Nanobody variants against a Sulfuricurvum host attachment protein

The target was a host attachment protein from Sulfuricurvum, possibly a single domain of it. Its binding site lay where a helix met several strands, with aromatic and aliphatic side chains flanked by aspartates.

Target sequence: MEYNGKYLIVADMGELKCYQVKWIEETDRYHLELQYDLDYIEGRQTPGETLSDGRGRFRHESGDDHGVEHESQQRLIHHIANDISVFLADIPEKSCYLAFPAKHHNELISALSKSAQNALAKNIAADLVKCPVEDLISHF

Starting nanobody (VHH, 116 residues): EVQLVESGGGLVQPGRSLTLSCAASGFPFRLYIMGWYRQAPGKQRELVAAINNKGTEYADSVKGRFTISRDNAKNSIYLQMNSLRPEDTALYYCAARLLFSGREYWGQGTQVTVSS

Modelled complex:
Amino acid sequence: MEYNGKYLIVADMGELKCYQVKWIEETDRYHLELQYDLDYIEGRQTPGETLSDGRGRFRHESGDDHGVEHESQQRLIHHIANDISVFLADIPEKSCYLAFPAKHHNELISALSKSAQNALAKNIAADLVKCPVEDLISHF
Amino acid sequence: EVQLVESGGGLVQPGRSLTLSCAASGFPFRLYIMGWYRQAPGKQRELVAAINNKGTEYADSVKGRFTISRDNAKNSIYLQMNSLRPEDTALYYCAARLLFSGREYWGQGTQVTVSS
């Protein structure tokens, strides 16, 4: 019942899942209803951003450009953070639980809007996207 | 300013097909659940079809005949209506709903009339 009526967002660099948490008195269990599922593996939905070093010539078979890859990851993290901030814009403070992989967790949280940060009751540095839905709430 | 503009309604004979379009602007379209609703004279507004980025939902009365689709690049949804029946006569509304906040937007509607 602590989590009843709350929202749960689990995300990584490839996917974001949004759940609403409901307490089911008949079973004494939480039910997590999947509300939305976004796919970020299709990072080509903004093709102009994949060539961000100003020269536009970067499909090298022999060379990785760490500056371009780092910049692409930052844009993706900000994209994910913006989506989360939209979902949380009008919800009550401390009404959402968020999980995101440890490698980028601090960067994601910093990129959230202030109102979205205030909406977080807890946020954890873990990748729970592939976690069985029945086990999700136990991590928070 | 948020806008949802429906088009494609009209008068058609039973058994024929019609495609409705809804163009959206003024909000982050890909994050909203989009849908078609209809209201016949003297009846309550009812869901016809809904779509998010991963799936669709249909009213039982239109399953197998209607298909909703979504084009995020054009900020648009469509309703392909096949095998139309007189009972499908209604004002059809485009709607957008943001699940967490309950925020929703509605179009003005486009009339579909199925008559011999």

Every structure and outcome here was computed, not measured. Numbering runs sequentially along each chain rather than by an antibody scheme. All changes were in the binder, and each step was compared with the working design, meaning the best one so far.

Step 1 combined P28V, F100Y and R103K and was predicted to be damaging. In CDR3, F100 had nestled among target Y7, I9, C18, Q35, F87 and L88, and R103 had paired with target D90, while P28 in CDR1 touched target V86. A tyrosine hydroxyl may have suited that largely nonpolar pocket poorly, but the variant could not be placed reliably.

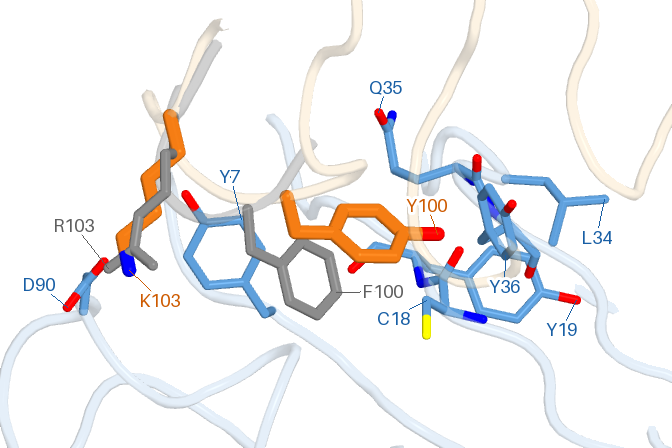
F100Y and R103K overlaid on the earlier pose near target Y7, C18 and D90, with old side chains gray, new ones orange and target residues blue. Here and below, any dashes link polar atoms that lie close in one sampled model; the discussion ignores those that don't recur across predictions.

Step 2, I33W with L99N, was also predicted to be damaging. Binder I33 had rested on target Y36, and L99 on target Q35. No dependable pose emerged, so crowding by tryptophan and lost nonpolar contact from asparagine were only possible explanations.

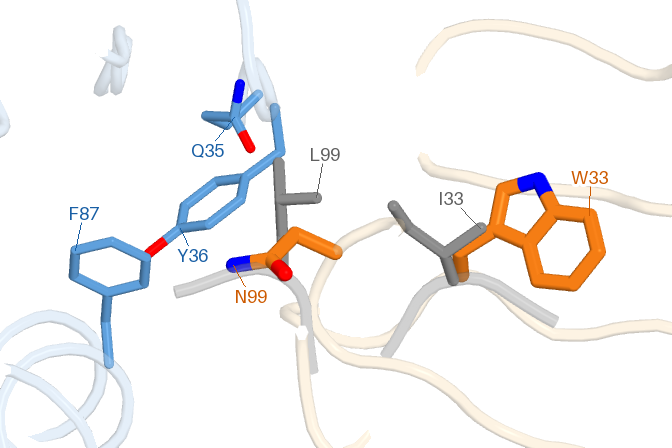
I33W and L99N beside target Q35, Y36 and F87.

For step 3, P28T, R30S and F100P together were predicted to be damaging. Binder R30 had formed a hydrogen bond with target H79 and a salt bridge with target D83. Serine lacks that reach and charge, and proline lacks F100's aromatic ring, though the new contacts were uncertain.

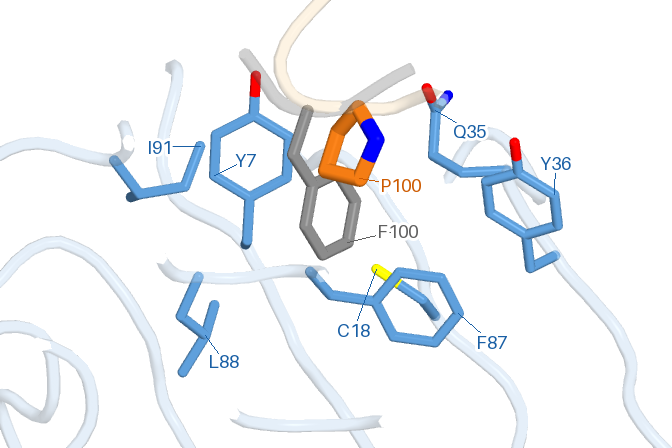
F100P among target Y7, C18, F87 and L88.

L31V and K54G, in step 4, were predicted to damage binding. L31 in CDR1 had lain against target L38, D83, V86 and F87, and K54 in CDR2 against target D37. Shortening both may have left gaps, but no trustworthy pose was available to show it.

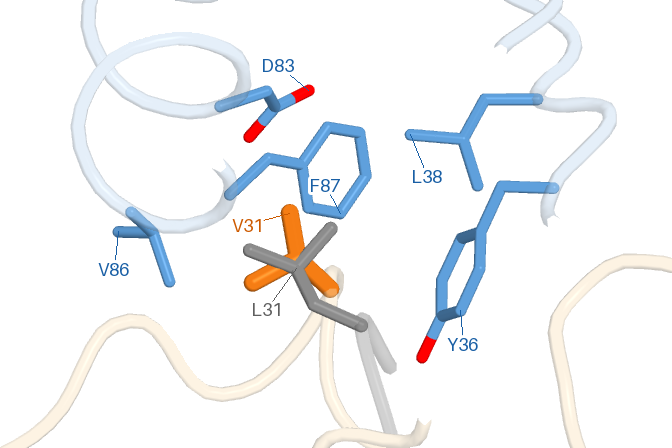
L31V near target L38, D83, V86 and F87.

Step 5 introduced P28F and L99I, a pair predicted to be damaging. What became of their contacts with target V86 and Q35 was unresolved. Both positions stayed nonpolar, so size, branching or the loss of proline's rigidity may have mattered.

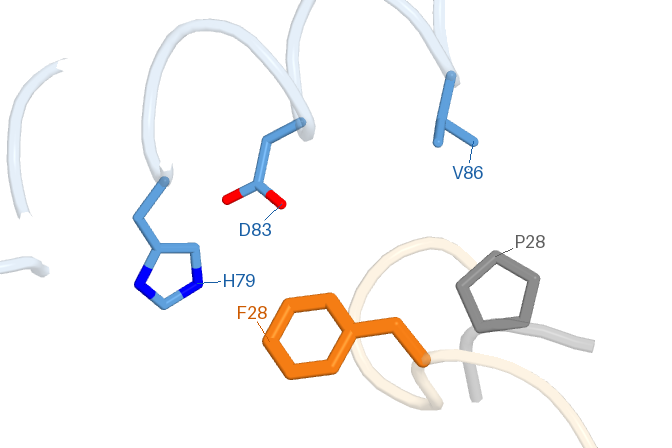
P28F overlaid on the earlier pose near target H79, D83 and V86.

In step 6, the predicted effect of Y32M with K54H was damaging. Binder Y32 had made a backbone hydrogen bond to target Y36, which methionine could in principle keep, so that contact offered little explanation. Histidine would carry less positive charge beside target D37, but the variant's placement was unclear.

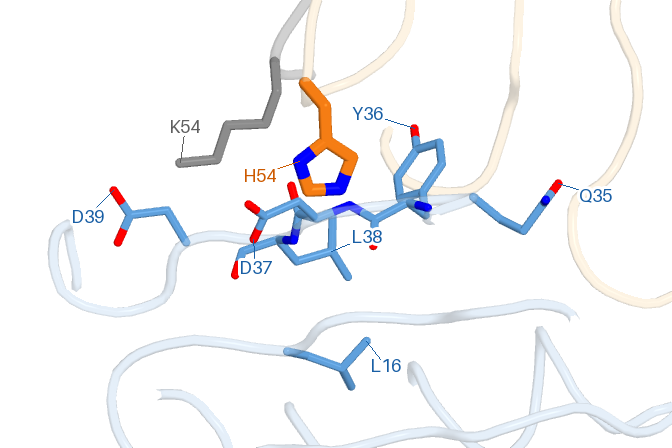
K54H superimposed on the earlier pose near target D37 and D39.

Step 7 paired Y32D with L98M and was predicted to be damaging too. Binder L98 had covered V86 and F87 on the target helix. With no convincing pose, one could only suspect the more flexible methionine or the added negative charge near an acidic site.

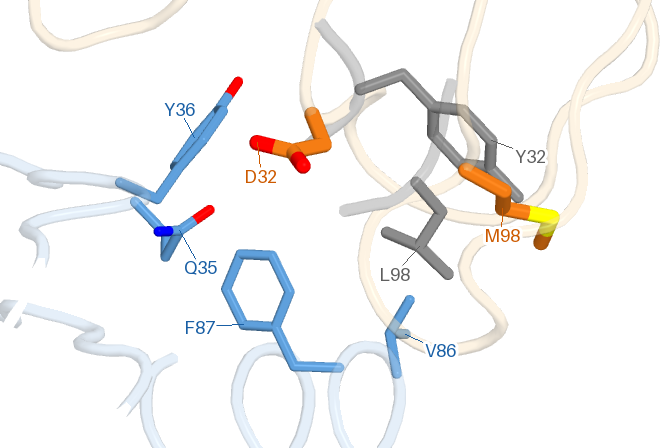
L98M and Y32D overlaid on the earlier pose near target Y36, V86 and F87.

L31F, N52D and R103G made up step 8, again predicted to be damaging, which left the starting sequence as the working design. Glycine removed the charge that had paired with target D90, aspartate put an acid where N52 had touched target Y36, and phenylalanine enlarged position 31. The uncertain model could not separate these effects.

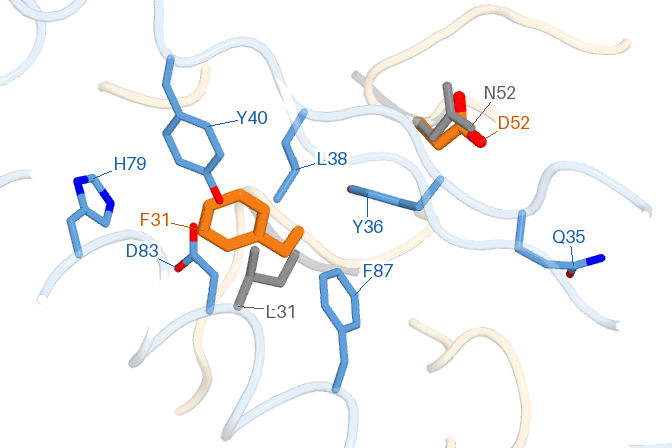
L31F and N52D superimposed on the earlier pose near target Y36, L38 and F87.

Step 9, R30I with L99P, was predicted to be advantageous. Binder I30 gave up the links to target H79 and D83, kept the backbone hydrogen bond to Y36 and leaned on L38. Position 99 shifted from target Q35 to Y36 and F87, and proline may have helped by stiffening CDR3 against those rings. Elsewhere, binder K54 gained salt bridges to target E15 and D37, and F100 reached target Y19, while L31 lost target L38 and Y32 lost its backbone bond. Neither change was tested alone, and both entered the working design.

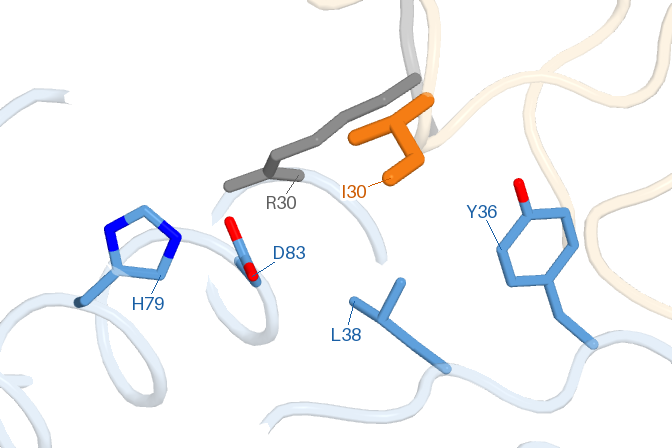
R30I beside target Y36, L38, H79 and D83.

Step 10, N52F with L98F, was predicted to be severely damaging. Binder N52 had touched target Y36, and L98 target V86 and F87. Two added rings may have been too bulky there, although no reliable arrangement was found.

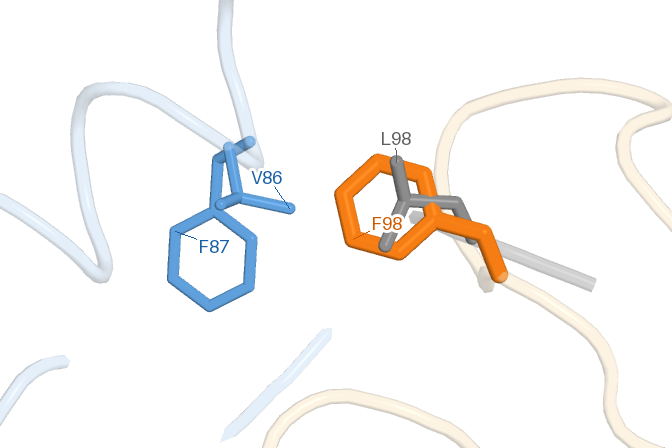
L98F next to target V86 and F87.

In step 11, I30V and L98V came out as strongly damaging in the prediction. Each removed just one carbon, from side chains that had reached target L38 and the V86/F87 patch respectively. The pose was uncertain, but valine may have fallen short at either place.

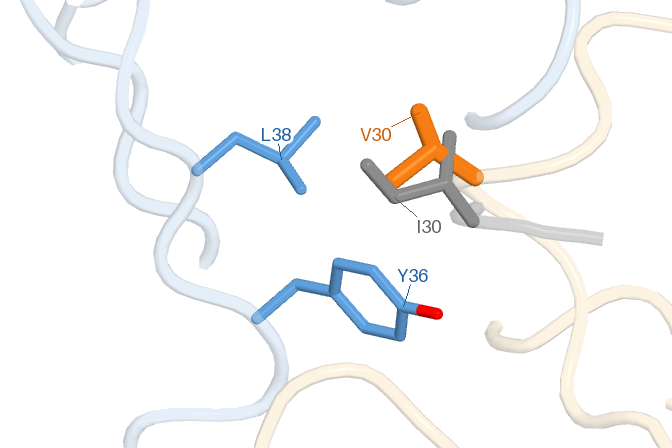
I30V next to target Y36 and L38.

G55E and F100P followed in step 12 and were predicted to be very damaging. Binder G55 had made no consistent contact, whereas F100 had occupied the pocket between target strands and helix. Losing the ring was a plausible cause, as was adding an acid, and the complex was too poorly defined to tell.

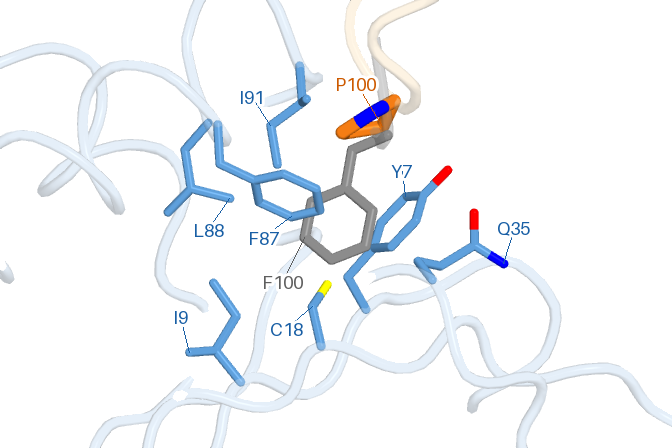
F100P among target Y7, I9, C18, F87 and L88.

Step 13 brought L31V and R103Y, predicted to be highly damaging. Valine shortened a side chain that had met target D83, V86 and F87, and tyrosine could not replace the salt bridge to target D90. Either might explain why the variant found no settled position.

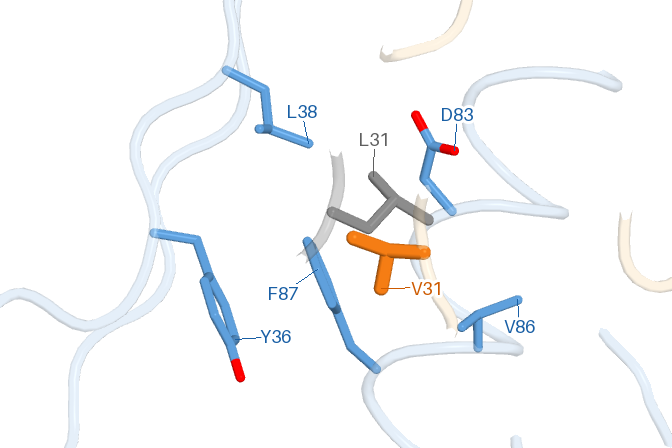
L31V beside target D83, V86 and F87.

Step 14 combined I30R, N52G and G55R and was predicted to be strongly advantageous. The restored R30 regained its hydrogen bond to target H79 and salt bridge to D83. Binder G52 only grazed target Y36, while R55 made a new contact with target L34. Binder L31 recovered target L38, N53 left target Y36, and K54 lost its salt bridge to target E15 and its packing against D37. Extra positive charge may have suited the acidic surface, but no single change could take the credit. All three were carried forward.

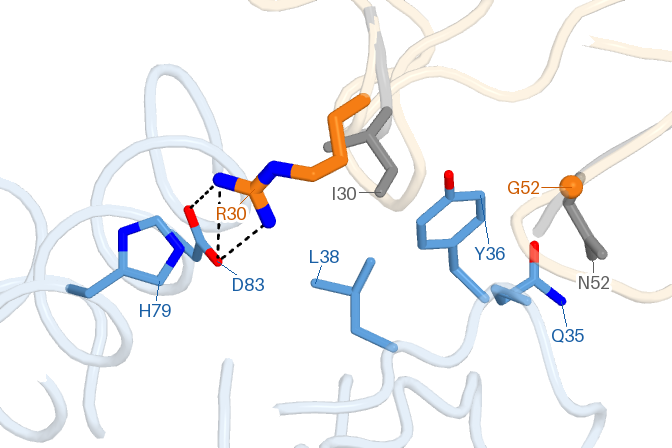
I30R and N52G near target Y36, L38, H79 and D83.

With I33T, G52D and F100P, step 15 was predicted to be severely damaging. Binder P100 kept the backbone hydrogen bond to target Y7 and contact with Y7 and F87, but lost I9, C18, Q35 and L88. Binder T33 merely brushed target Q35 and Y36. Gains by D52 and N53 against target Y36, and by P99 against target Q35, apparently did not make up for those losses.

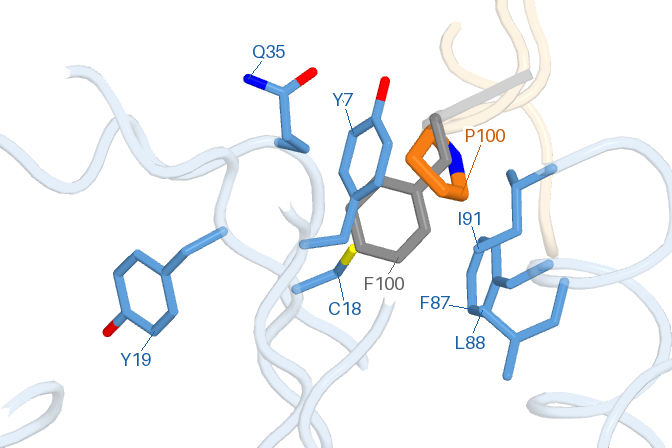
F100P among target Y7, C18, Q35, F87 and L88.

In step 16, L31F, R55E and F100P were predicted to do heavy damage. They enlarged the leucine lying on the target helix, reversed the charge beside target L34 and removed the ring from the pocket. The new contacts could not be established, so the blame could not be divided.

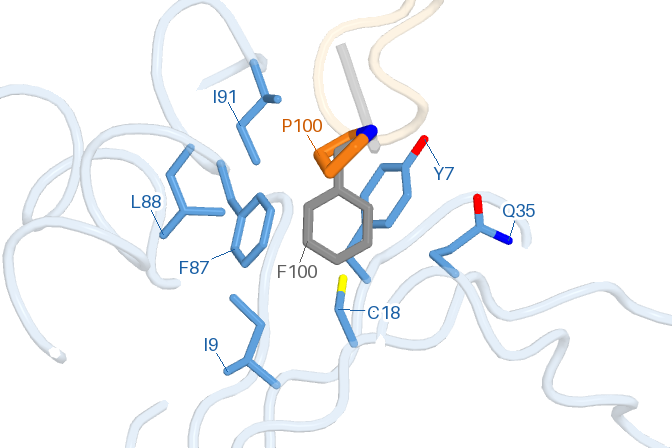
F100P near target Y7, I9, F87 and L88.

The best design overall came from step 14. It differed from the start by N52G, G55R and L99P, and was predicted to be far better.

Final sequence: EVQLVESGGGLVQPGRSLTLSCAASGFPFRLYIMGWYRQAPGKQRELVAAIGNKRTEYADSVKGRFTISRDNAKNSIYLQMNSLRPEDTALYYCAARLPFSGREYWGQGTQVTVSS

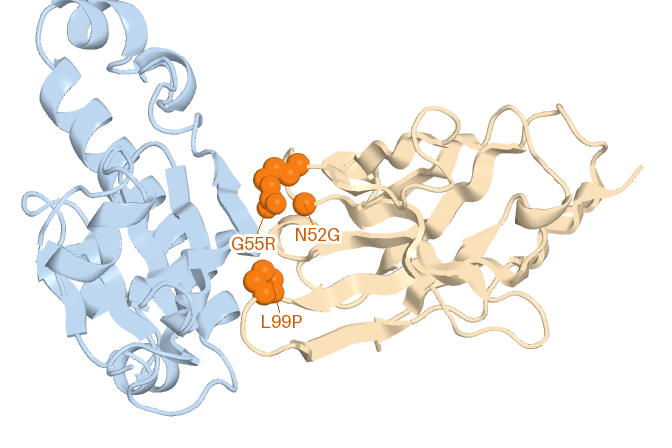
The whole final complex, with the target pale blue, the binder pale orange and side chains that differ from the start as orange spheres.

The predictions favored a nonpolar center on the binder: phenylalanine at 100 in the pocket between strands and helix, leucines at 31 and 98 on target V86 and F87, isoleucine at 33 on target Y36, and proline at 99 against target Y36 and F87. Around it they favored long basic side chains, with binder R30, K54 and R103 pairing with target D83, D39 and D90 respectively in the final model, and R55 lying on target L34, accompanied by glycine at 52. Position 30 also accepted isoleucine when it came with L99P. They disfavored variants that replaced F100, resized the two leucines, added acids to CDR1 or CDR2, or gave up R103, though each of those warnings came from changes made in combination.